Design review of an antibody Fv against UPF0235 protein DRQ04_00630

The binder covers a patch of UPF0235 protein DRQ04_00630 made up of a stretch of β-strand near the N-terminus, the loop that follows it, and one face of the C-terminal helix. All structures and binding effects described here are computed, and none is measured.

Target sequence: MESVIRFRVKPGAGRNRVLGVDELGIVHVEIKEPPQKGKANRELIRFLARLTGIDREKIRIKSGLTSRDKRIAFEGADRETVLSRIIG

Starting Fv: VH: EVQLVQSGAEVKKPGESLKISCKGSGYFFFFLYIGWVRQMPGEGLEWLGIIYYRNSDTKYSPSFQGQVTISVDKSINTAYLHWSSLKASDTAMYFCARGNEYYPGRRGKPTAQQPWGQGTLVTVSS VL: EIQMTQSPSTLSASVGDRVTITCRASQSISNNLAWYQQKPGKAPKLLIYKASNLYSGVPSRFSASGSGTEFTLTISGLQPDDFATYYCQQLYSYPLAFGQGTKVEIK

Modelled complex:
Amino acid sequence: MESVIRFRVKPGAGRNRVLGVDELGIVHVEIKEPPQKGKANRELIRFLARLTGIDREKIRIKSGLTSRDKRIAFEGADRETVLSRIIG
Amino acid sequence: EVQLVQSGAEVKKPGESLKISCKGSGYFFFFLYIGWVRQMPGEGLEWLGIIYYRNSDTKYSPSFQGQVTISVDKSINTAYLHWSSLKASDTAMYFCARGNEYYPGRRGKPTAQQPWGQGTLVTVSS
Amino acid sequence: EIQMTQSPSTLSASVGDRVTITCRASQSISNNLAWYQQKPGKAPKLLIYKASNLYSGVPSRFSASGSGTEFTLTISGLQPDDFATYYCQQLYSYPLAFGQGTKVEIK
Repeated sequence: MESVIRFRVKPGAGRNRVLGVDELGIVHVEIKEPPQKGKANRELIRFLARLTGIDREKIRIKSGLTSRDKRIAFEGADRETVLSRIIG
Repeated sequence: EVQLVQSGAEVKKPGESLKISCKGSGYFFFFLYIGWVRQMPGEGLEWLGIIYYRNSDTKYSPSFQGQVTISVDKSINTAYLHWSSLKASDTAMYFCARGNEYYPGRRGKPTAQQPWGQGTLVTVSS
Repeated sequence: EIQMTQSPSTLSASVGDRVTITCRASQSISNNLAWYQQKPGKAPKLLIYKASNLYSGVPSRFSASGSGTEFTLTISGLQPDDFATYYCQQLYSYPLAFGQGTKVEIK
């Protein structure tokens, strides 16, 4: 099974943290790495893997590779489980 | 899609107890709060308080502290507004509404509310 | 407690008009403000969140701006469906107070 979650990412923020869920159901995150050379995207995947316990290889950016608005797929867990681990 | 369905209209006498309900359905109830809002006849919206669904934490308007109790039964996805002793001045329409919030390190900042329940008319008269 | 003051309390307008409603906070709330539309006998509907963002499905004739203590909701090209009462709500600190409302009536 695969869960897709919408994220709004603020790169270059000095630290990694989850800010919460907005009125549209989008998860807002800050990522310490800058956006250039794919650094923020790699750090985002690392961060989400650490939070969820899902292998990095099973976490993929489905859309928004160059955008702050991203859709990210998580293999092997349902949406509620992934959100619980990210936010909880 | 998330929907909130409230219990039906109530006609009560002063001094009686009352518990009205707000049942949620649909996806993603984990990181929700349910707010309660009063609207007296012909008047505006008045914030009563909220309950965070996950941990049952509550916040009340100081004007209503001790006059009503907000609670939740997670097993049936239902929030409640409870009066132990109704007054005629409790006559109003009561709405529940859903919001999101759960920001580690930043407590108590709710998002704007959508959806809202359809409302429960409570009439308290002798 | 933060007090929210709306003006005007009532506004008469015609279809096609540009309507502006204001909301003032007694202290800065940054952008933590929402706008709702309510029709008689119905639940409110969210129009605007975070002071200026259109909620999903809200017509583009609605717009809003402001930060700090002064906020506006604008309806450009008023439609029959827009005759309703509008409320602001601050979401900065408890209690999460509403403004007293602005009724938009047909002229």

Binder residues carry H: for the heavy chain or L: for the light chain, and unprefixed residues belong to the target. Numbering is sequential along each chain, with no antibody scheme applied.

At the start, aromatic residues of CDR-H1 rest on the helix at Glu80, Leu83, Ser84 and Ile87. CDR-H3 runs from Leu19 to Glu23, while L:Tyr49 and L:Tyr55 cover the loop at Glu23 and Leu24. Each design is built on and compared with the baseline, the best sequence up to that point.

The first design changes H:tyrosine 102 to leucine, in CDR-H3. Its predicted binding strength is higher than the starting sequence's, and it becomes the baseline. The tyrosine only grazes Gly20, whereas the leucine settles against Gly20, Val21, Asp22 and His28. A compact hydrophobic side chain probably fits this strand surface better than a long ring does. L:Tyr55 loses its contact with Glu23 along the way.

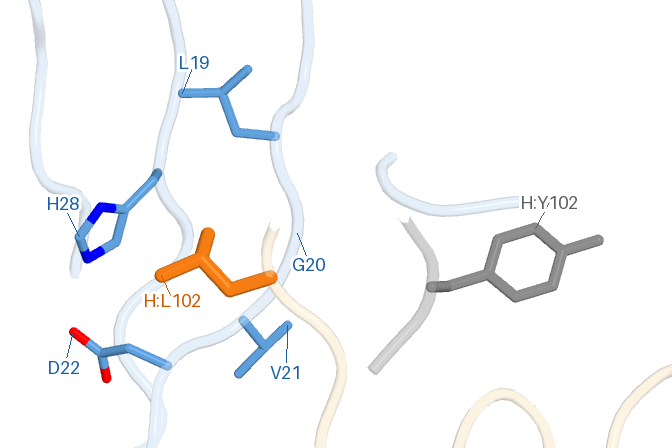
H:tyrosine 102 to leucine beside Gly20, Val21, Asp22 and His28, with the old binder overlaid on the new pose, the old side chain gray, the new one orange and target residues blue. Here and below, any dashes link polar atoms that lie close in one sampled model; the text follows the consensus of the predictions, so the two can differ.

The next design pairs H:arginine 54 to serine with H:leucine 102 to glutamine. The pair is predicted to hurt binding severely and is dropped. No reliable bound arrangement emerges, so there are no new contacts to inspect. H:Arg54, in CDR-H2, has no lasting contact in the baseline, which points to the polar amide at H:102 as the likelier cause, though the two are not separated.

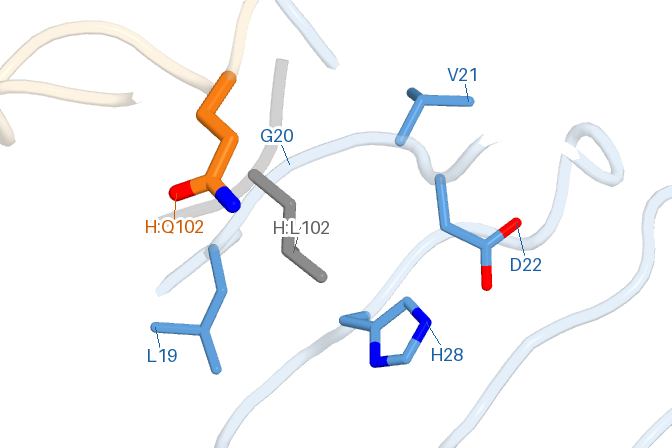
H:leucine 102 to glutamine, with Leu19, Gly20, Val21, Asp22 and His28.

With H:leucine 102 to aspartate and H:arginine 107 to alanine, the binder is expected to fall far below the baseline, which stays. Again the model cannot place it with confidence. H:Arg107 has no regular partner on the target, while aspartate would put a negative charge on the leucine's packing surface, close to Asp22. Burial of that charge and repulsion are plausible causes, although the alanine may contribute.

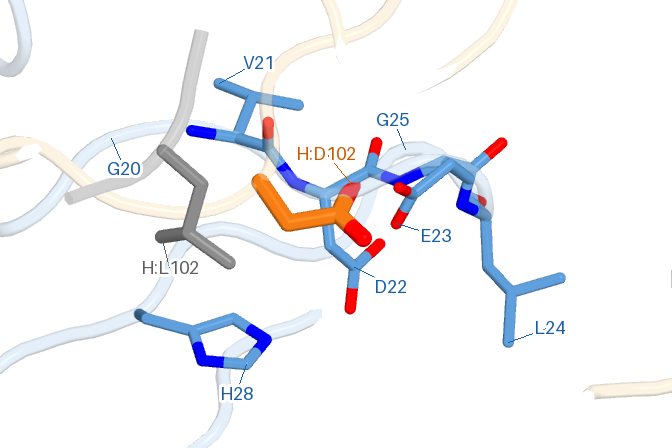
H:leucine 102 to aspartate, overlaid on the earlier pose near Gly20, Val21, Asp22 and His28.

For H:phenylalanine 28 to leucine with H:tyrosine 103 to phenylalanine, computed binding strength is about level with the baseline, and neither is kept. The ring at H:28 lies on Leu83 and Ile87, whereas leucine just brushes Leu83. At H:103, phenylalanine retains both the packing and the backbone-to-backbone hydrogen bond with Leu19, so the tyrosine hydroxyl appears dispensable.

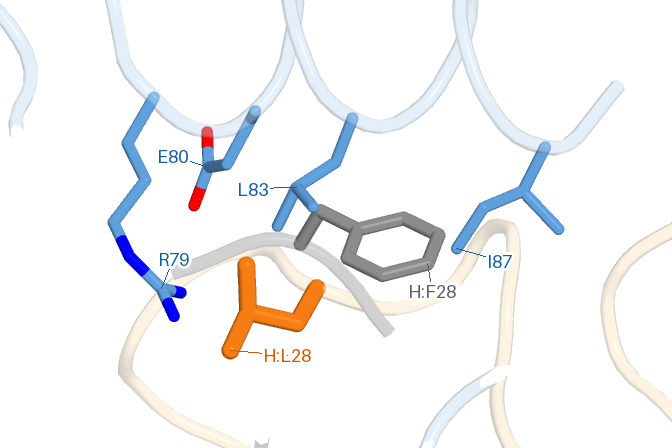
H:phenylalanine 28 to leucine, with Arg79, Glu80, Leu83 and Ile87.

Changing H:tyrosine 27 to glutamine and H:phenylalanine 30 to glycine is predicted to help binding, and both enter the baseline. H:27 goes from a faint contact with Arg79 to faint contacts with Arg79, Glu80 and Leu83. H:30 trades side-chain packing on Ser84 for backbone hydrogen bonding with Ile87 and Gly88. H:Phe29 now reaches Ser84 and Ile87, and H:Phe31 reaches Val18, though H:Leu102 slips off Asp22. CDR-H1 seems to reseat on the end of the helix, an effect neither replacement can claim alone.

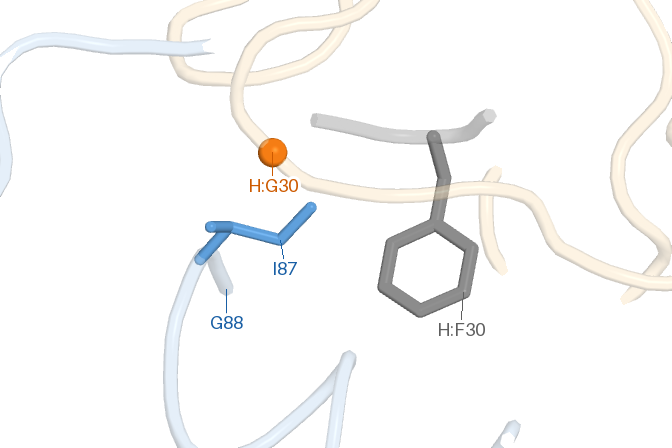
H:phenylalanine 30 to glycine beside Ile87 and Gly88, with the old binder overlaid on the new pose.

With the framework replacement L:tyrosine 49 to lysine, the binder is expected to underperform the baseline by a wide margin, so the tyrosine stays. Its ring lies against Glu23 and Leu24, and the lysine variant yields no dependable complex. A positive charge might look attractive beside an acidic loop, but it apparently cannot stand in for the ring's packing.

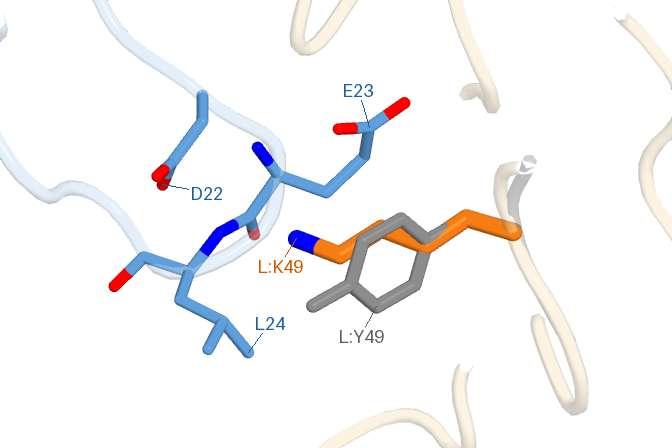
L:lysine 49 in place of tyrosine, overlaid on the earlier pose beside Asp22, Glu23 and Leu24.

Predicted binding strength for L:tyrosine 49 to leucine is far lower than the baseline's, and it is discarded. This variant also leaves the binder's placement uncertain. Hydrophobic character alone therefore seems insufficient against Glu23 and Leu24. Both results suggest a need for the broad, flat tyrosine side chain, though they do not distinguish its ring from its hydroxyl.

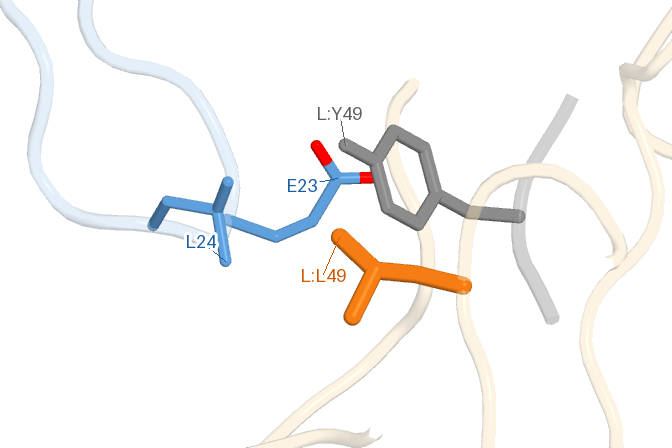
L:tyrosine 49 to leucine, with Glu23 and Leu24.

The next design combines H:glutamate 101 to isoleucine with H:proline 104 to aspartate. The pair is predicted to help binding greatly and is carried forward. The glutamate only skims Leu19, Gly20 and Val21, whereas the isoleucine forms a backbone-to-backbone hydrogen bond with Val21. H:104 goes from grazing Arg17 and Leu19 to having no persistent contact. H:Leu102 regains Asp22, and the H:Gln27 backbone bonds to Glu80. Isoleucine favors an extended backbone, and removing proline frees the loop, so either could help CDR-H3 align with the strand.

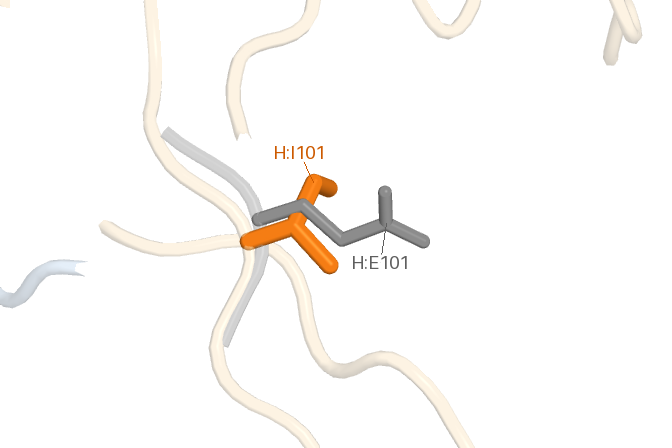
H:glutamate 101 to isoleucine, with no target residue near enough to be drawn.

Given H:asparagine 100 to phenylalanine and L:tyrosine 55 to phenylalanine, the binder is expected to track the baseline closely, and neither is adopted. H:100 still lies on Val21 but gives up its hydrogen bond to the Asp22 backbone, and the bond from H:Ile101 to Val21 also disappears. L:Phe55 keeps Leu24 and adds Glu23, which H:Ala112 now contacts too. The added packing may offset the lost bonds.

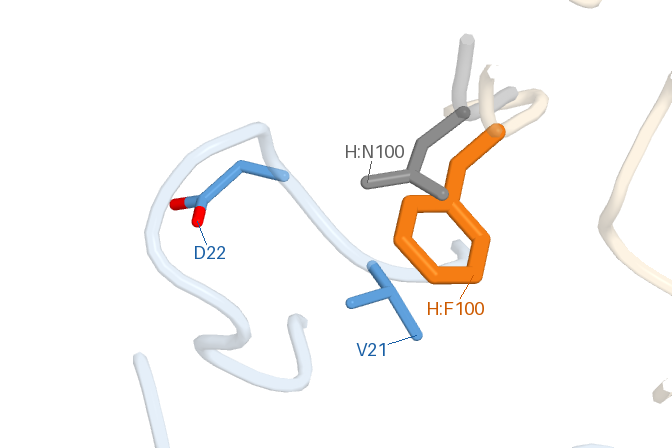
H:asparagine 100 to phenylalanine, with Val21 and Asp22.

Computed binding strength for H:phenylalanine 29 to lysine is lower than the baseline's, so the phenylalanine remains. Its ring covers Leu83, Ser84 and Ile87, while lysine finds no stable contact, as might be expected of a charged group on a largely hydrophobic helix face. H:Phe28 picks up Leu83 and H:Ala112 picks up Glu23, but H:Asn100 and H:Ile101 lose their hydrogen bonds to the strand.

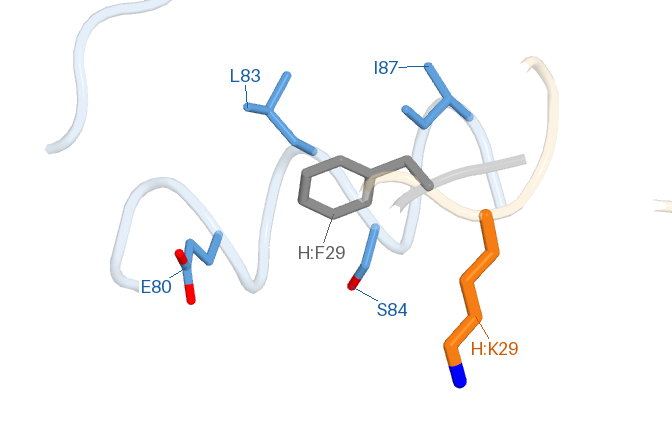
H:phenylalanine 29 to lysine, with Glu80, Leu83, Ser84 and Ile87.

Together, H:glutamine 27 to leucine and H:glycine 105 to alanine are predicted to hurt binding, and both are set aside. Leucine packs against Glu80 and Leu83 but lacks the glutamine's backbone hydrogen bond to Glu80. H:105 keeps its backbone bond to Arg17. The cost could lie in the lost bond or in restricting a flexible glycine in CDR-H3.

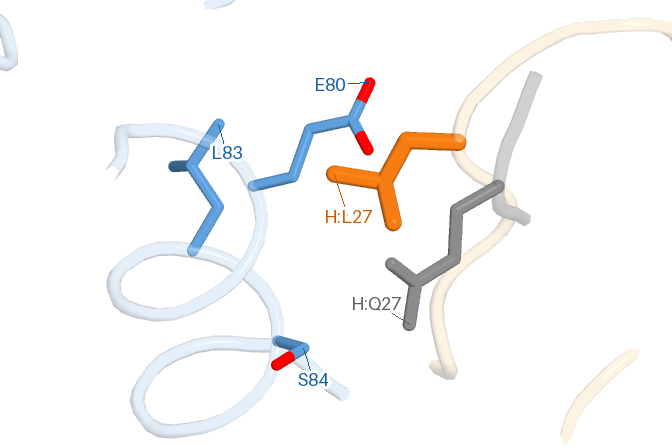
H:glutamine 27 to leucine, with Glu80, Leu83 and Ser84.

With H:glycine 30 to arginine and H:isoleucine 101 to methionine, the binder is expected to perform about as well as the baseline, which is retained. Arginine preserves the backbone bond with Ile87, packs on Ile87 and Gly88, and adds hydrogen bonds to the backbone of Ile86 and Gly88. Methionine loses the Val21 bond and only brushes the strand, while the bonds from H:Gln27 to Glu80 and H:Asn100 to Asp22 also go. Gains at the helix end may balance these losses.

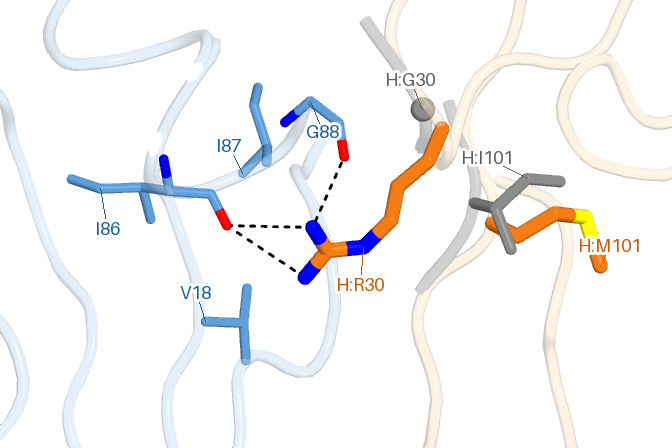
H:glycine 30 to arginine and H:isoleucine 101 to methionine, with Val18, Ile86, Ile87 and Gly88.

For L:tyrosine 94 to phenylalanine, in CDR-L3, predicted binding strength is higher, and this design becomes the baseline. Neither ring makes sustained contact with the target, and the only other change is the loss of a backbone hydrogen bond from H:Ala112 to Glu23. The contacts do not explain the gain.

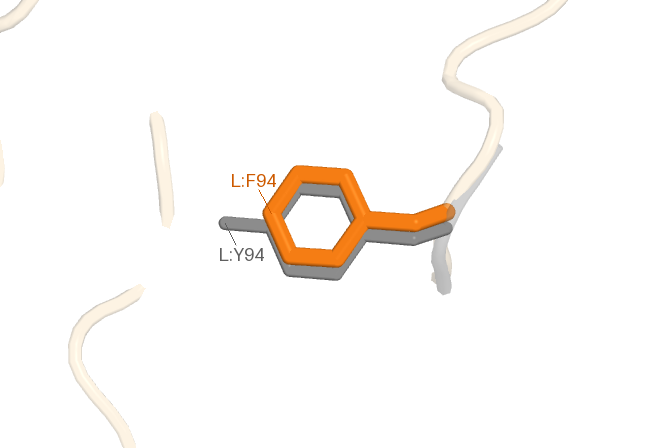
L:tyrosine 94 to phenylalanine, with no target residue within drawing range.

Combining H:glycine 30 to aspartate with L:tyrosine 55 to threonine is predicted to hurt binding badly, and the baseline stands. Aspartate keeps the Ile87 backbone bond and adds packing on Gly88, but threonine lets go of Leu24. H:Thr111 also leaves Asp22, despite new contacts from H:Phe29 to Gly88 and H:Ala112 to Glu23. The missing ring is a likely cause, though an acid at the helix's partially negative C-terminal end could also be unfavorable.

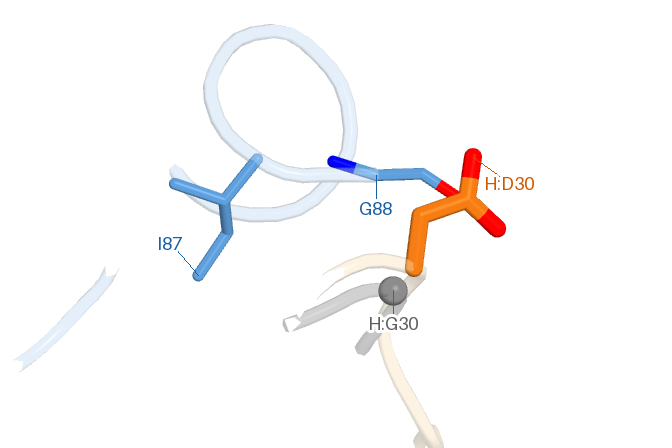
H:glycine 30 to aspartate, with Ile87 and Gly88.

With H:alanine 112 to serine and L:tyrosine 55 to leucine, the binder is expected to trail the baseline heavily, and neither is kept. Serine turns a marginal contact with Glu23 into packing and hydrogen bonding. Leucine, however, only grazes Glu23 and Leu24, and H:Ile101 and H:Thr111 lose their hold on Val21 and Asp22 respectively. A need for an aromatic ring at L:55 would fit all three replacements tried there, although each comes with a second change.

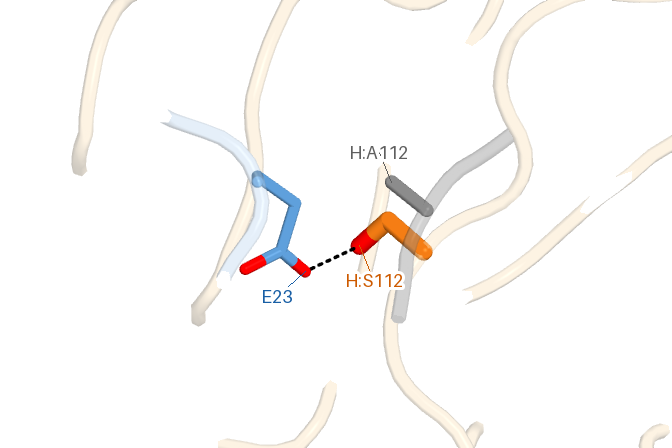
H:alanine 112 to serine, with Glu23.

The best design overall is the one that introduces L:Phe94, and it also carries H:Gln27, H:Gly30, H:Ile101, H:Leu102 and H:Asp104. It is predicted to bind far better than the starting Fv, with a confidently modelled interface.

Final Fv: VH: EVQLVQSGAEVKKPGESLKISCKGSGQFFGFLYIGWVRQMPGEGLEWLGIIYYRNSDTKYSPSFQGQVTISVDKSINTAYLHWSSLKASDTAMYFCARGNILYDGRRGKPTAQQPWGQGTLVTVSS VL: EIQMTQSPSTLSASVGDRVTITCRASQSISNNLAWYQQKPGKAPKLLIYKASNLYSGVPSRFSASGSGTEFTLTISGLQPDDFATYYCQQLYSFPLAFGQGTKVEIK

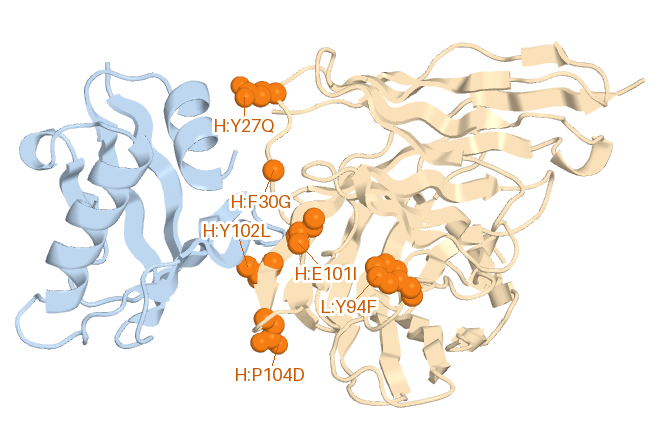
The whole final complex, with the target pale blue, the binder pale orange and side chains that differ from the start shown as orange spheres.

Along the strand, the predictions favor a CDR-H3 that lies backbone to backbone with Leu19 and Val21, as H:Tyr103 and H:Ile101 do, with H:Asn100 and H:Thr111 against Asp22. They favor leucine at H:102, over Gly20 and His28, and disfavor the designs that place a polar or acidic group there. H:Ile101 and H:Asp104 are supported as a pair, and H:103 appears to accept either tyrosine or phenylalanine.

On the helix, the predictions favor a hydrophobic ring at H:29 over Leu83, Ser84 and Ile87, where lysine does worse, with H:Phe31 bridging to the strand. Glutamine at H:27 with glycine at H:30 is preferred to the original aromatics, and arginine at H:30 seems tolerated.

At the Glu23 and Leu24 loop, the predictions favor aromatic cover: tyrosine at L:49, and tyrosine or probably phenylalanine at L:55. Swapping these rings for non-aromatic side chains is the clearest thing to avoid, since every design that does so is predicted to bind far worse, even when it gains hydrogen bonds elsewhere.